# Changing a minibinder against a Flavobacterium Arm DNA-binding domain-containing protein

The target is an Arm DNA-binding domain-containing protein from an unclassified Flavobacterium.

Target sequence: MLKVIFCQKSDRVNKNGESPIYARLSYNDKQISMSTGQAISKERWASTNNLRNQLKIEKEIIIKNLLDLFQLNAAKKFTELFRIDPEVNLQLLKAELTGKVKID

Starting binder: DDDDDDDFEDDEDDNKQILYDAMQWLRDVYSGKIASIDEAISRALDLANRLKKILDSKNPKLSSQAIRLSSRIYRAAKRLHKEDEAQ

This is the structural model for those sequences.
Amino acid sequence: MLKVIFCQKSDRVNKNGESPIYARLSYNDKQISMSTGQAISKERWASTNNLRNQLKIEKEIIIKNLLDLFQLNAAKKFTELFRIDPEVNLQLLKAELTGKVKID
Amino acid sequence: DDDDDDDFEDDEDDNKQILYDAMQWLRDVYSGKIASIDEAISRALDLANRLKKILDSKNPKLSSQAIRLSSRIYRAAKRLHKEDEAQ
Repeated sequence: MLKVIFCQKSDRVNKNGESPIYARLSYNDKQISMSTGQAISKERWASTNNLRNQLKIEKEIIIKNLLDLFQLNAAKKFTELFRIDPEVNLQLLKAELTGKVKID
Repeated sequence: DDDDDDDFEDDEDDNKQILYDAMQWLRDVYSGKIASIDEAISRALDLANRLKKILDSKNPKLSSQAIRLSSRIYRAAKRLHKEDEAQ
């Protein structure tokens, strides 16, 4: 089964003090990383328990919704690829998620 | 210069279109007018990204709408996903 974990690349910090949030996709002892397009400060990532706690800040609420939707979309795309070939190519999945390649 | 009003009006029209698209997606999902669950979930992610951009407007009313719609979109997409798994 596909595992999706969100993690922060804390060694990269933008001018607003935020670090990017990446998705780690894992399947059959293989893994890839891809950008979620979202960023948050290291302090807020830690204090919200990776956006898992009750959120009150508007931007954080919408970022959490985006991460949850990313996971749903990834799970759905993975299922379609798995039906075609159970040896799912994670690079192909990543390309599907970025909109560069479509699967029949 | 006076072109700022035109720029704001163009941005306002874009934001109104994003809100309209999000509400139409929700109506389609709740009414069962979904041809493909895969596309609906992919569209939900696209809509949520576009809704996030509304926060850049610094308009409290629009920002509040964007947050509510984003949360509704996630809950609806999660429901679609669960229904698809149950077949």

Every structure and every judgement of binding here comes from computation, not from experiment.

Round 1. K52G, compared with the starting design as parent, is predicted to reduce affinity for the target. K52 sits in the binder's second helix and lies across the target's Q38, I62, I63 and L66, whereas glycine only grazes I62. We tend to think of lysine as a charge, but its long aliphatic stem makes a useful cover for hydrophobic residues. Losing that cover probably explains the drop, and glycine's poor helix propensity may add to it. The parent stays.

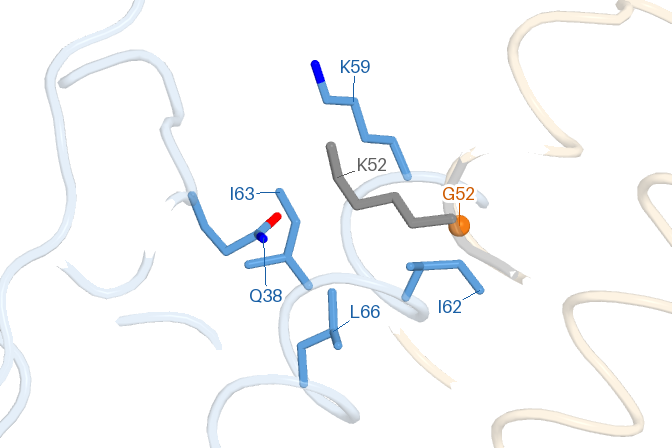
K52G beside the target's Q38, K59, I62, I63 and L66, with the old side chain in gray, the new one in orange and target residues in blue. These views use one predicted model apiece and draw its polar contacts as dashes; a bond that most other predictions lack is treated as absent in the text.

Round 2. For D5E, the computed verdict is neutral. Position 5 belongs to the binder's acidic N-terminal loop, and neither aspartate nor glutamate finds a lasting partner on the target. Elsewhere the model puts the binder's K52 near the like charge of the target's K59, which is hard to attribute to so distant a change. We keep D5.

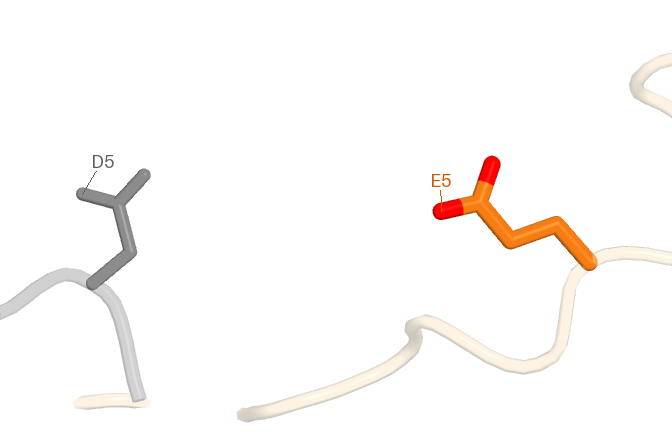
D5E, with the old binder laid onto the new pose and no target residue near enough to draw.

Round 3. S70A makes the binder bind worse in the prediction. S70, in the binder's third helix, rests against the target's I62 and hydrogen bonds to N65. Alanine cannot make that bond and only brushes both residues. The chemical difference is a single hydroxyl, so I infer that this group is doing real work beside the N65 amide. Serine is retained.

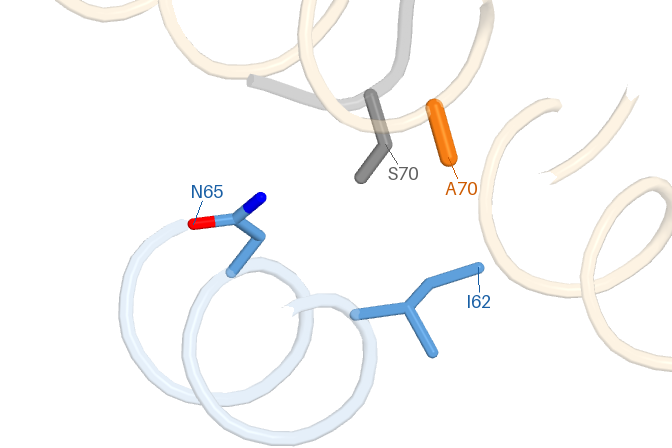
S70A with the target's I62 and N65.

Round 4. Versus the parent, the L55Y variant is predicted to be an equally good binder. L55, late in the second helix, leans on the target's K59. Tyrosine keeps that contact, reaches E58 and I62, and hydrogen bonds to E58. However, the binder's N49 loses its hydrogen bond to the target's Q38, and the binder's Y74 comes away from L72. The local gains and distant losses may simply cancel, and the change is not carried forward.

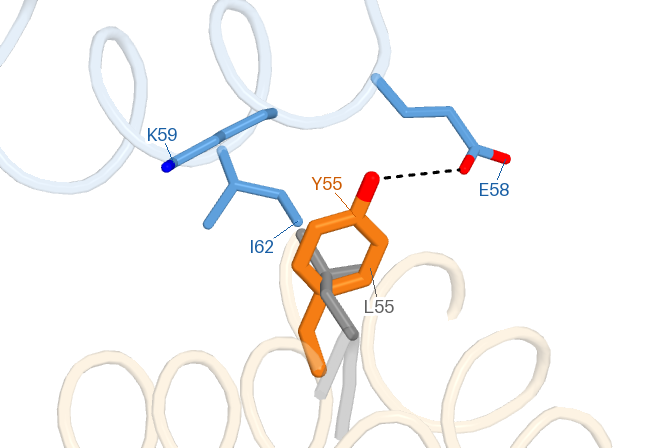
L55Y with the target's E58, K59 and I62.

Round 5. I67F is expected to leave binding as it is. I67, in the third helix, meets the target's E58, I61 and I62, and phenylalanine keeps E58 and I62 while giving up I61. The binder's Y74 gains a hydrogen bond to the target's D68, but S70 and S71 lose theirs to N65, and N49 leaves L66. The ring seems to be accommodated through some rearrangement, with no net benefit. The parent keeps isoleucine.

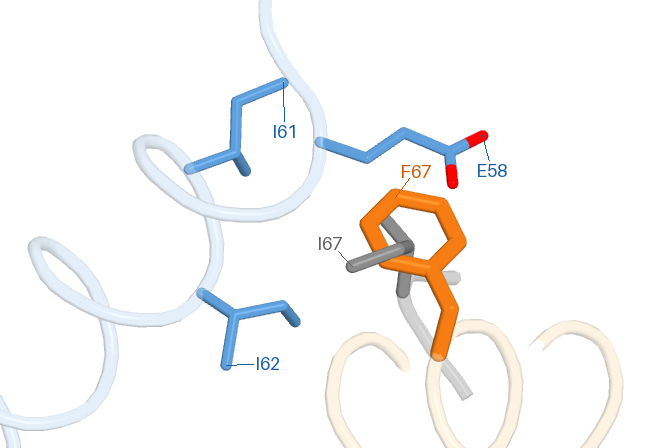
I67F with the target's E58, I61 and I62.

Round 6. K52Y is predicted to reduce affinity sharply. Tyrosine still touches the target's I62 and L66 and adds K59, but it misses Q38 and I63, both of which lysine reaches. Farther off, the binder's D38 no longer lies against the target's K76. Taken with the glycine result, this suggests that bulk alone is not what position 52 supplies: a slender, flexible chain can follow this surface in a way that a rigid ring cannot. Both replacements also remove a positive charge, so shape and charge are not separated. K52 stays.

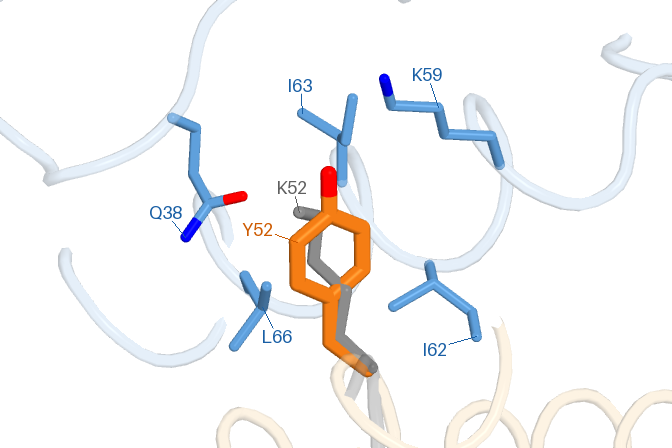
K52Y with the target's Q38, K59, I62, I63 and L66.

Round 7. For A44I, the computed verdict is a large loss. A44, in the second helix, only just reaches the target's L69, and isoleucine makes a proper contact with it. But the binder's I41 then loses the target's L72, and L45 loses F70, while a new hydrogen bond from K52 to Q38 evidently does not compensate. My reading is that the branched side chain props the helix away from the hydrophobic surface its neighbours use. Alanine remains.

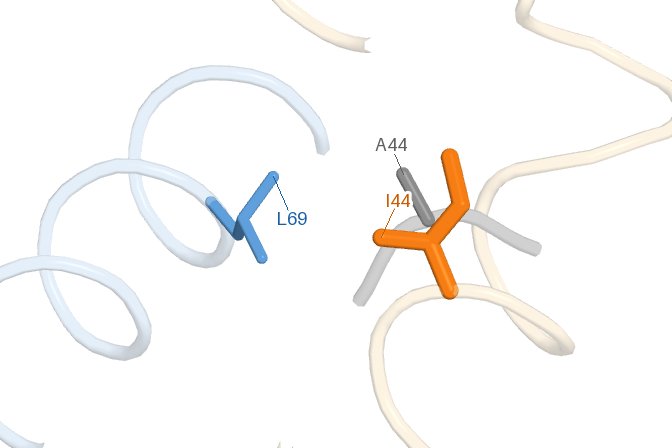
A44I with the target's L69.

Round 8. A48Y makes the binder bind much worse in the model. A48, a turn farther along the same helix, sits against the target's L66. Tyrosine spreads over I62, N65, L66 and L69 and hydrogen bonds to both N65 and the I62 backbone. Elsewhere the binder's L45 gains L66, and Y74 gains a bond to D68. Against that, K52 loses L66, L55 loses K59, and S70 loses its bond to N65. The ring probably crowds the middle of the interface and displaces residues that were already well placed, so its own contacts are a poor guide to the outcome. The change is dropped.

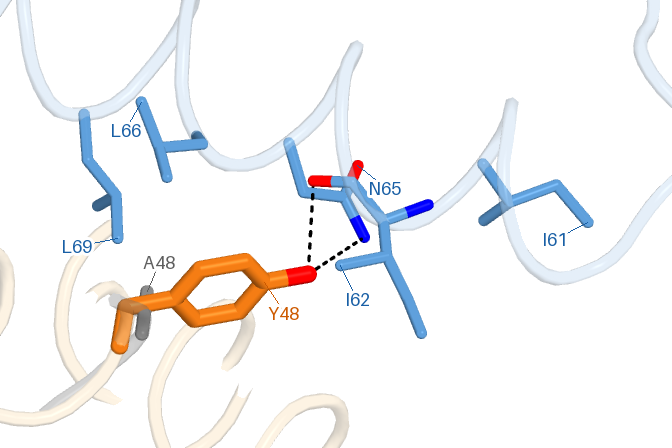
A48Y with the target's I61, I62, N65, L66 and L69.

Round 9. Versus the parent, the A77G variant is predicted to be the weaker binder. A77, in the third helix, lightly touches the target's L69 and L72, and glycine retains only a faint contact with L72. That small difference hardly explains the result by itself. Glycine may also make the helix less stable, or the missing methyl may leave a gap beside the leucines. We keep alanine.

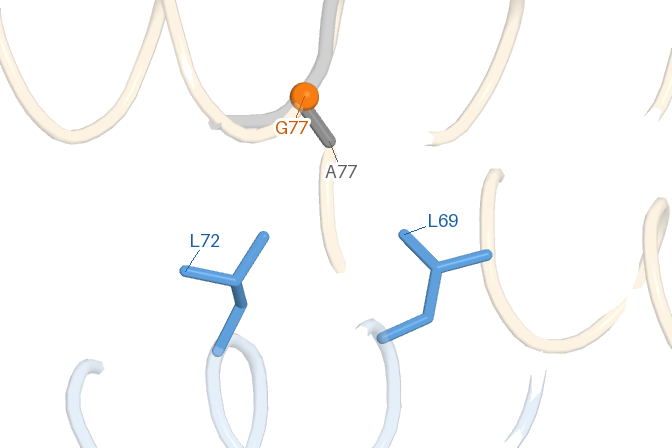
A77G with the target's L69 and L72.

Round 10. Y74Q is expected to strengthen binding. Y74, in the third helix, lies over the target's N65, D68, L69 and L72. Glutamine gives up the leucines, stays against N65 and D68, and hydrogen bonds to D68. A flexible amide plausibly suits this polar pair better than a large ring does. The bond is unlikely to be the whole story, since tyrosine also bonds to D68 in the I67F and A48Y variants, neither of which improves on the parent. The Y74Q design becomes the new parent.

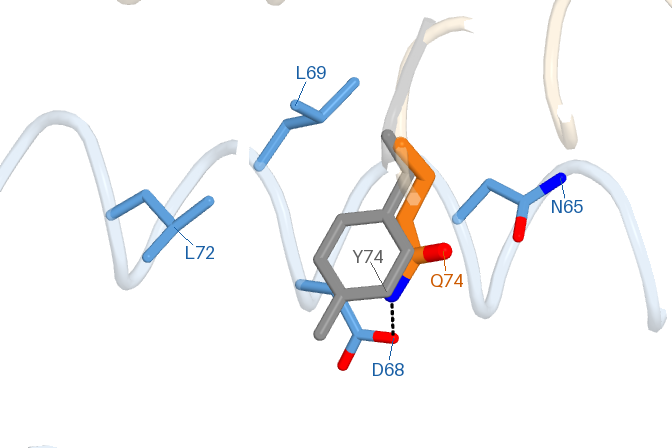
Y74Q with the target's N65, D68, L69 and L72.

Round 11. S71N, compared with the new parent, is predicted to preserve affinity. S71 in the third helix hydrogen bonds to the target's N65, and asparagine does the same. A contact between the binder's H81 and the target's K76 disappears without apparent cost. Either polar group seems able to partner N65, and serine stays.

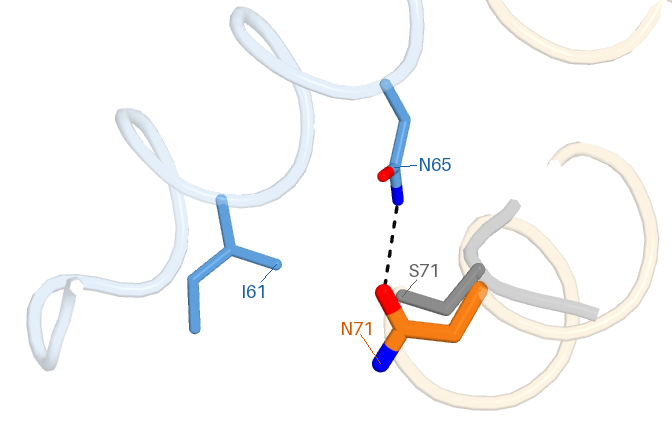
S71N with the target's I61 and N65.

Round 12. For I67V, the computed verdict is a gain. In the current parent, I67 contacts only the target's E58, having lost the I61 and I62 contacts it makes in the starting design. Valine touches both E58 and I61. It is shorter by one carbon, and it may let this end of the third helix settle more comfortably against the target. Phenylalanine is tolerated in the earlier background, so this looks like a matter of fit more than a strict size limit. I67V is carried forward alongside Y74Q.

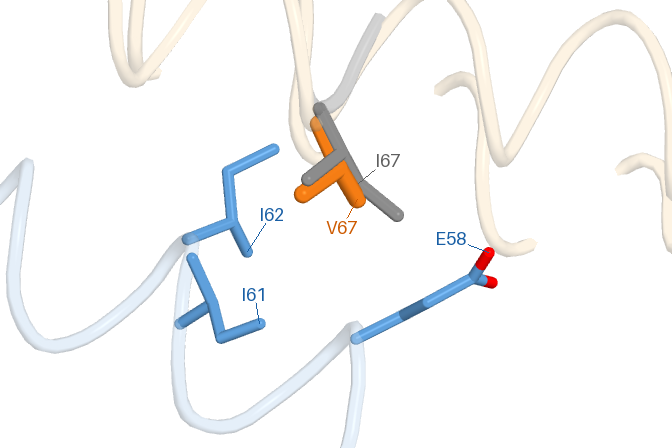
I67V with the target's E58, I61 and I62.

Round 13. A44I, now on the parent carrying Q74 and V67, makes the binder bind worse in the prediction. Isoleucine again turns a marginal contact with the target's L69 into a full one, and again the binder's I41 loses L72 and L45 loses F70. This time N49 also leaves L66. The penalty is smaller than in round 7, but the same contacts failing in both backgrounds supports the idea that isoleucine is too bulky here. A44 is kept.

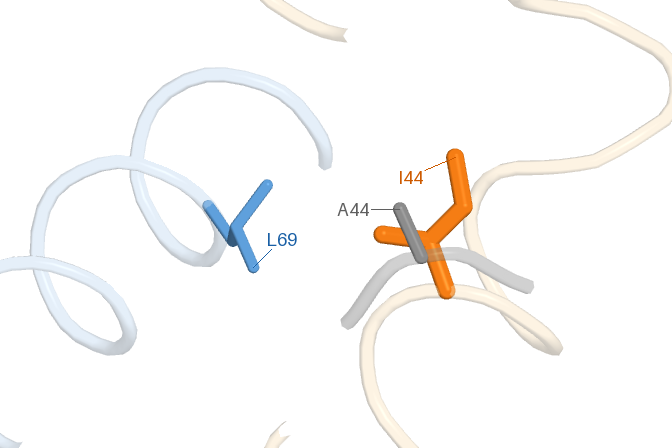
A44I in the Q74 and V67 background, with the target's L69.

Round 14. Versus the parent, the D84E variant is modelled as an equally good binder. D84, near the end of the third helix, forms a salt bridge with the target's K76, and glutamate forms it too. Lysine is flexible enough that the extra methylene probably matters little, provided the carboxylate is there. The parent is unchanged.

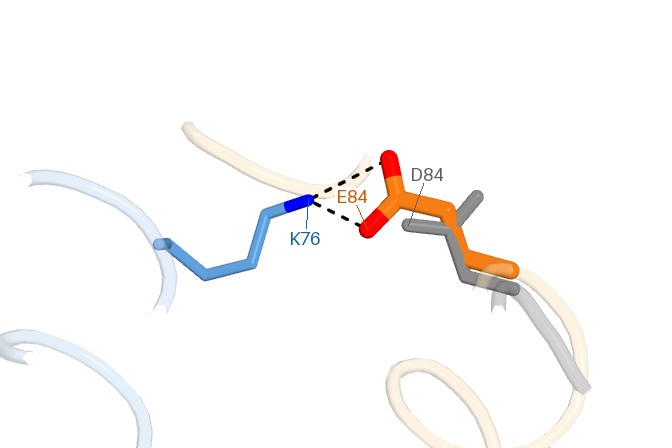
D84E with the target's K76.

Round 15. D7N is expected to leave binding as it is. This removes a negative charge from the binder's N-terminal loop, where neither the old nor the new residue holds a contact with the target. One charge among so many, away from the interface, has no evident effect, and D7 stays.

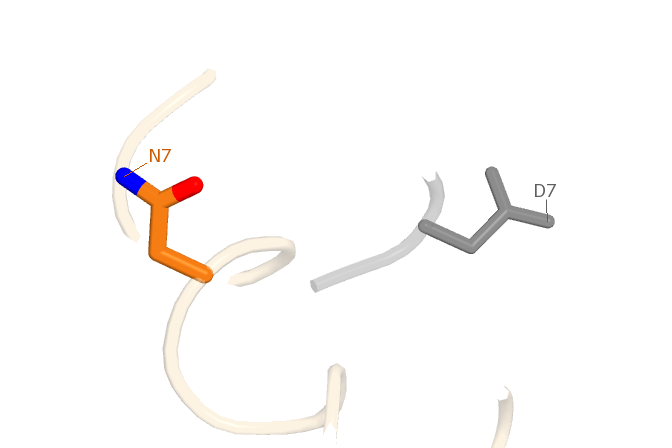
D7N, with the old binder laid onto the new pose and no target residue within drawing range.

Round 16. S71T is predicted to preserve affinity. Threonine keeps the hydroxyl and the hydrogen bond to the target's N65. In this model the binder's K78 also settles against the target's D68 and L72 and forms a salt bridge with D68, though the contacts do not explain why that brings no gain. Serine, asparagine and threonine all bond to N65 and all fare alike, which suggests that a small polar residue is sufficient at 71. We stay with serine.

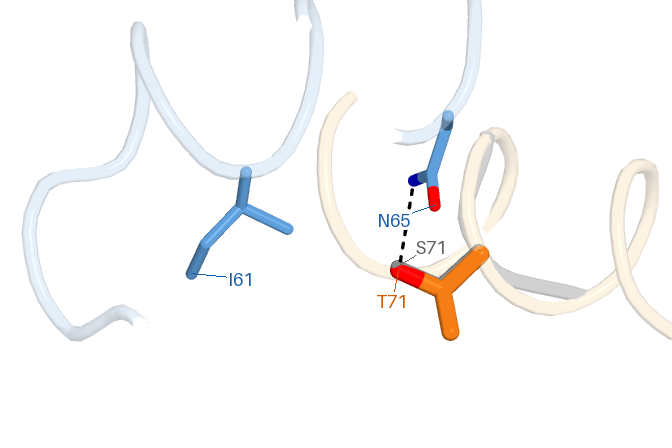
S71T with the target's I61 and N65.

Round 17. For D2E, the computed verdict is neutral. Position 2 is almost at the tip of the binder's acidic loop, and neither side chain engages the target in any sustained way. The swap conserves charge and alters no contact, and it is not adopted.

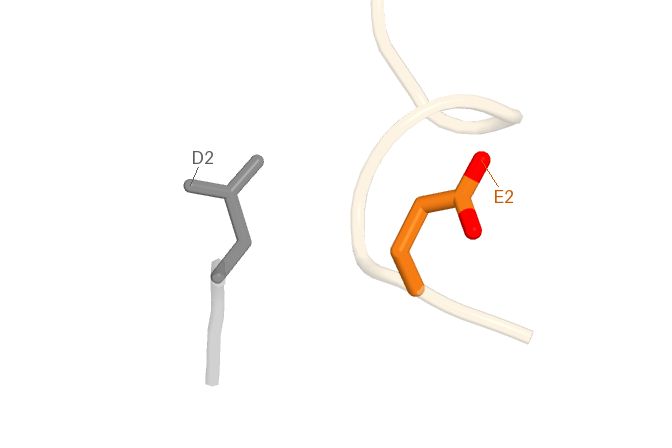
D2E, with the old binder laid onto the new pose and no target residue close enough to show.

Round 18. A48V makes no difference to predicted binding. Valine keeps alanine's contact with the target's L66 and adds L69. Around it, the binder's A44 gains L69, K52 gains K59 and L55 gains E58, while L45 loses N73 and S70 loses I62. Position 48 apparently has room for a modest increase in size, though not for tyrosine, and the reshuffled contacts seem to balance. The parent keeps alanine.

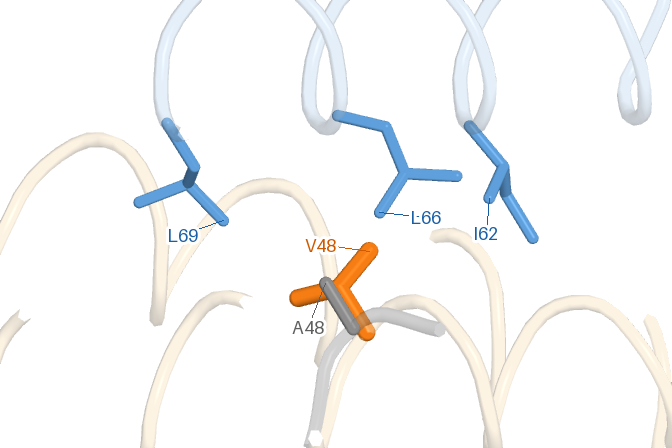
A48V with the target's I62, L66 and L69.

The best design overall is the starting binder with Y74Q and I67V. It is predicted to bind far better than the start, and its interface is modelled with confidence.

Final binder: DDDDDDDFEDDEDDNKQILYDAMQWLRDVYSGKIASIDEAISRALDLANRLKKILDSKNPKLSSQAVRLSSRIQRAAKRLHKEDEAQ

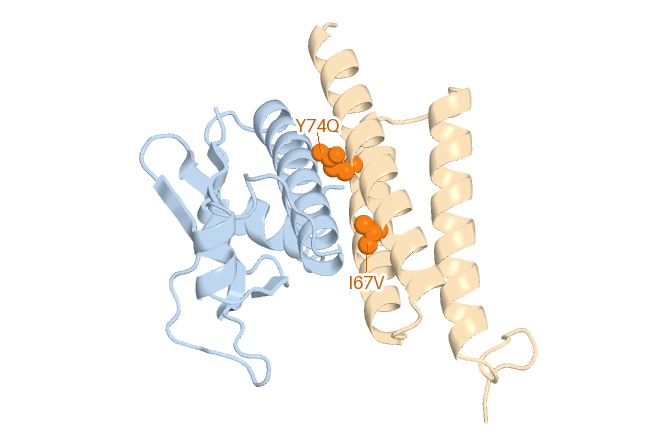
The whole final complex, with the target in pale blue, the binder in pale orange and the side chains that differ from the start as orange spheres.

What the predictions favor is a pair of binder helices fitted closely along the target's helical surface from E58 to K76. The second helix supplies most of the hydrophobic contact, with I41 against the target's L72, N73 and K76, L45 against L69, F70 and N73, and A48 against L66. I41 and L45 are never changed, so their importance is inferred from the structures. Position 44 does best left as alanine, and 48 accepts alanine or valine. At 52, lysine's long, flexible chain is preferred for covering the target's Q38, I62, I63 and L66, next to the hydrogen bond from the binder's N49 to Q38. Position 55 takes leucine or tyrosine against the target's K59.

On the third helix, the models favor compact and mostly polar side chains: valine at 67 against the target's E58 and I61, serine at 70 and a small hydrogen-bonding residue at 71 for N65, and glutamine at 74 for D68. The binder's H81 rests on the target's L72, while D38 and either acidic residue at 84 pair with K76. Conservative changes in the N-terminal loop offer nothing in these predictions. The things to avoid are glycine at 52 or 77, loss of the hydroxyl at 70, isoleucine at 44 and tyrosine at 48 or 52, where the larger side chain makes new contacts but appears to cost better ones.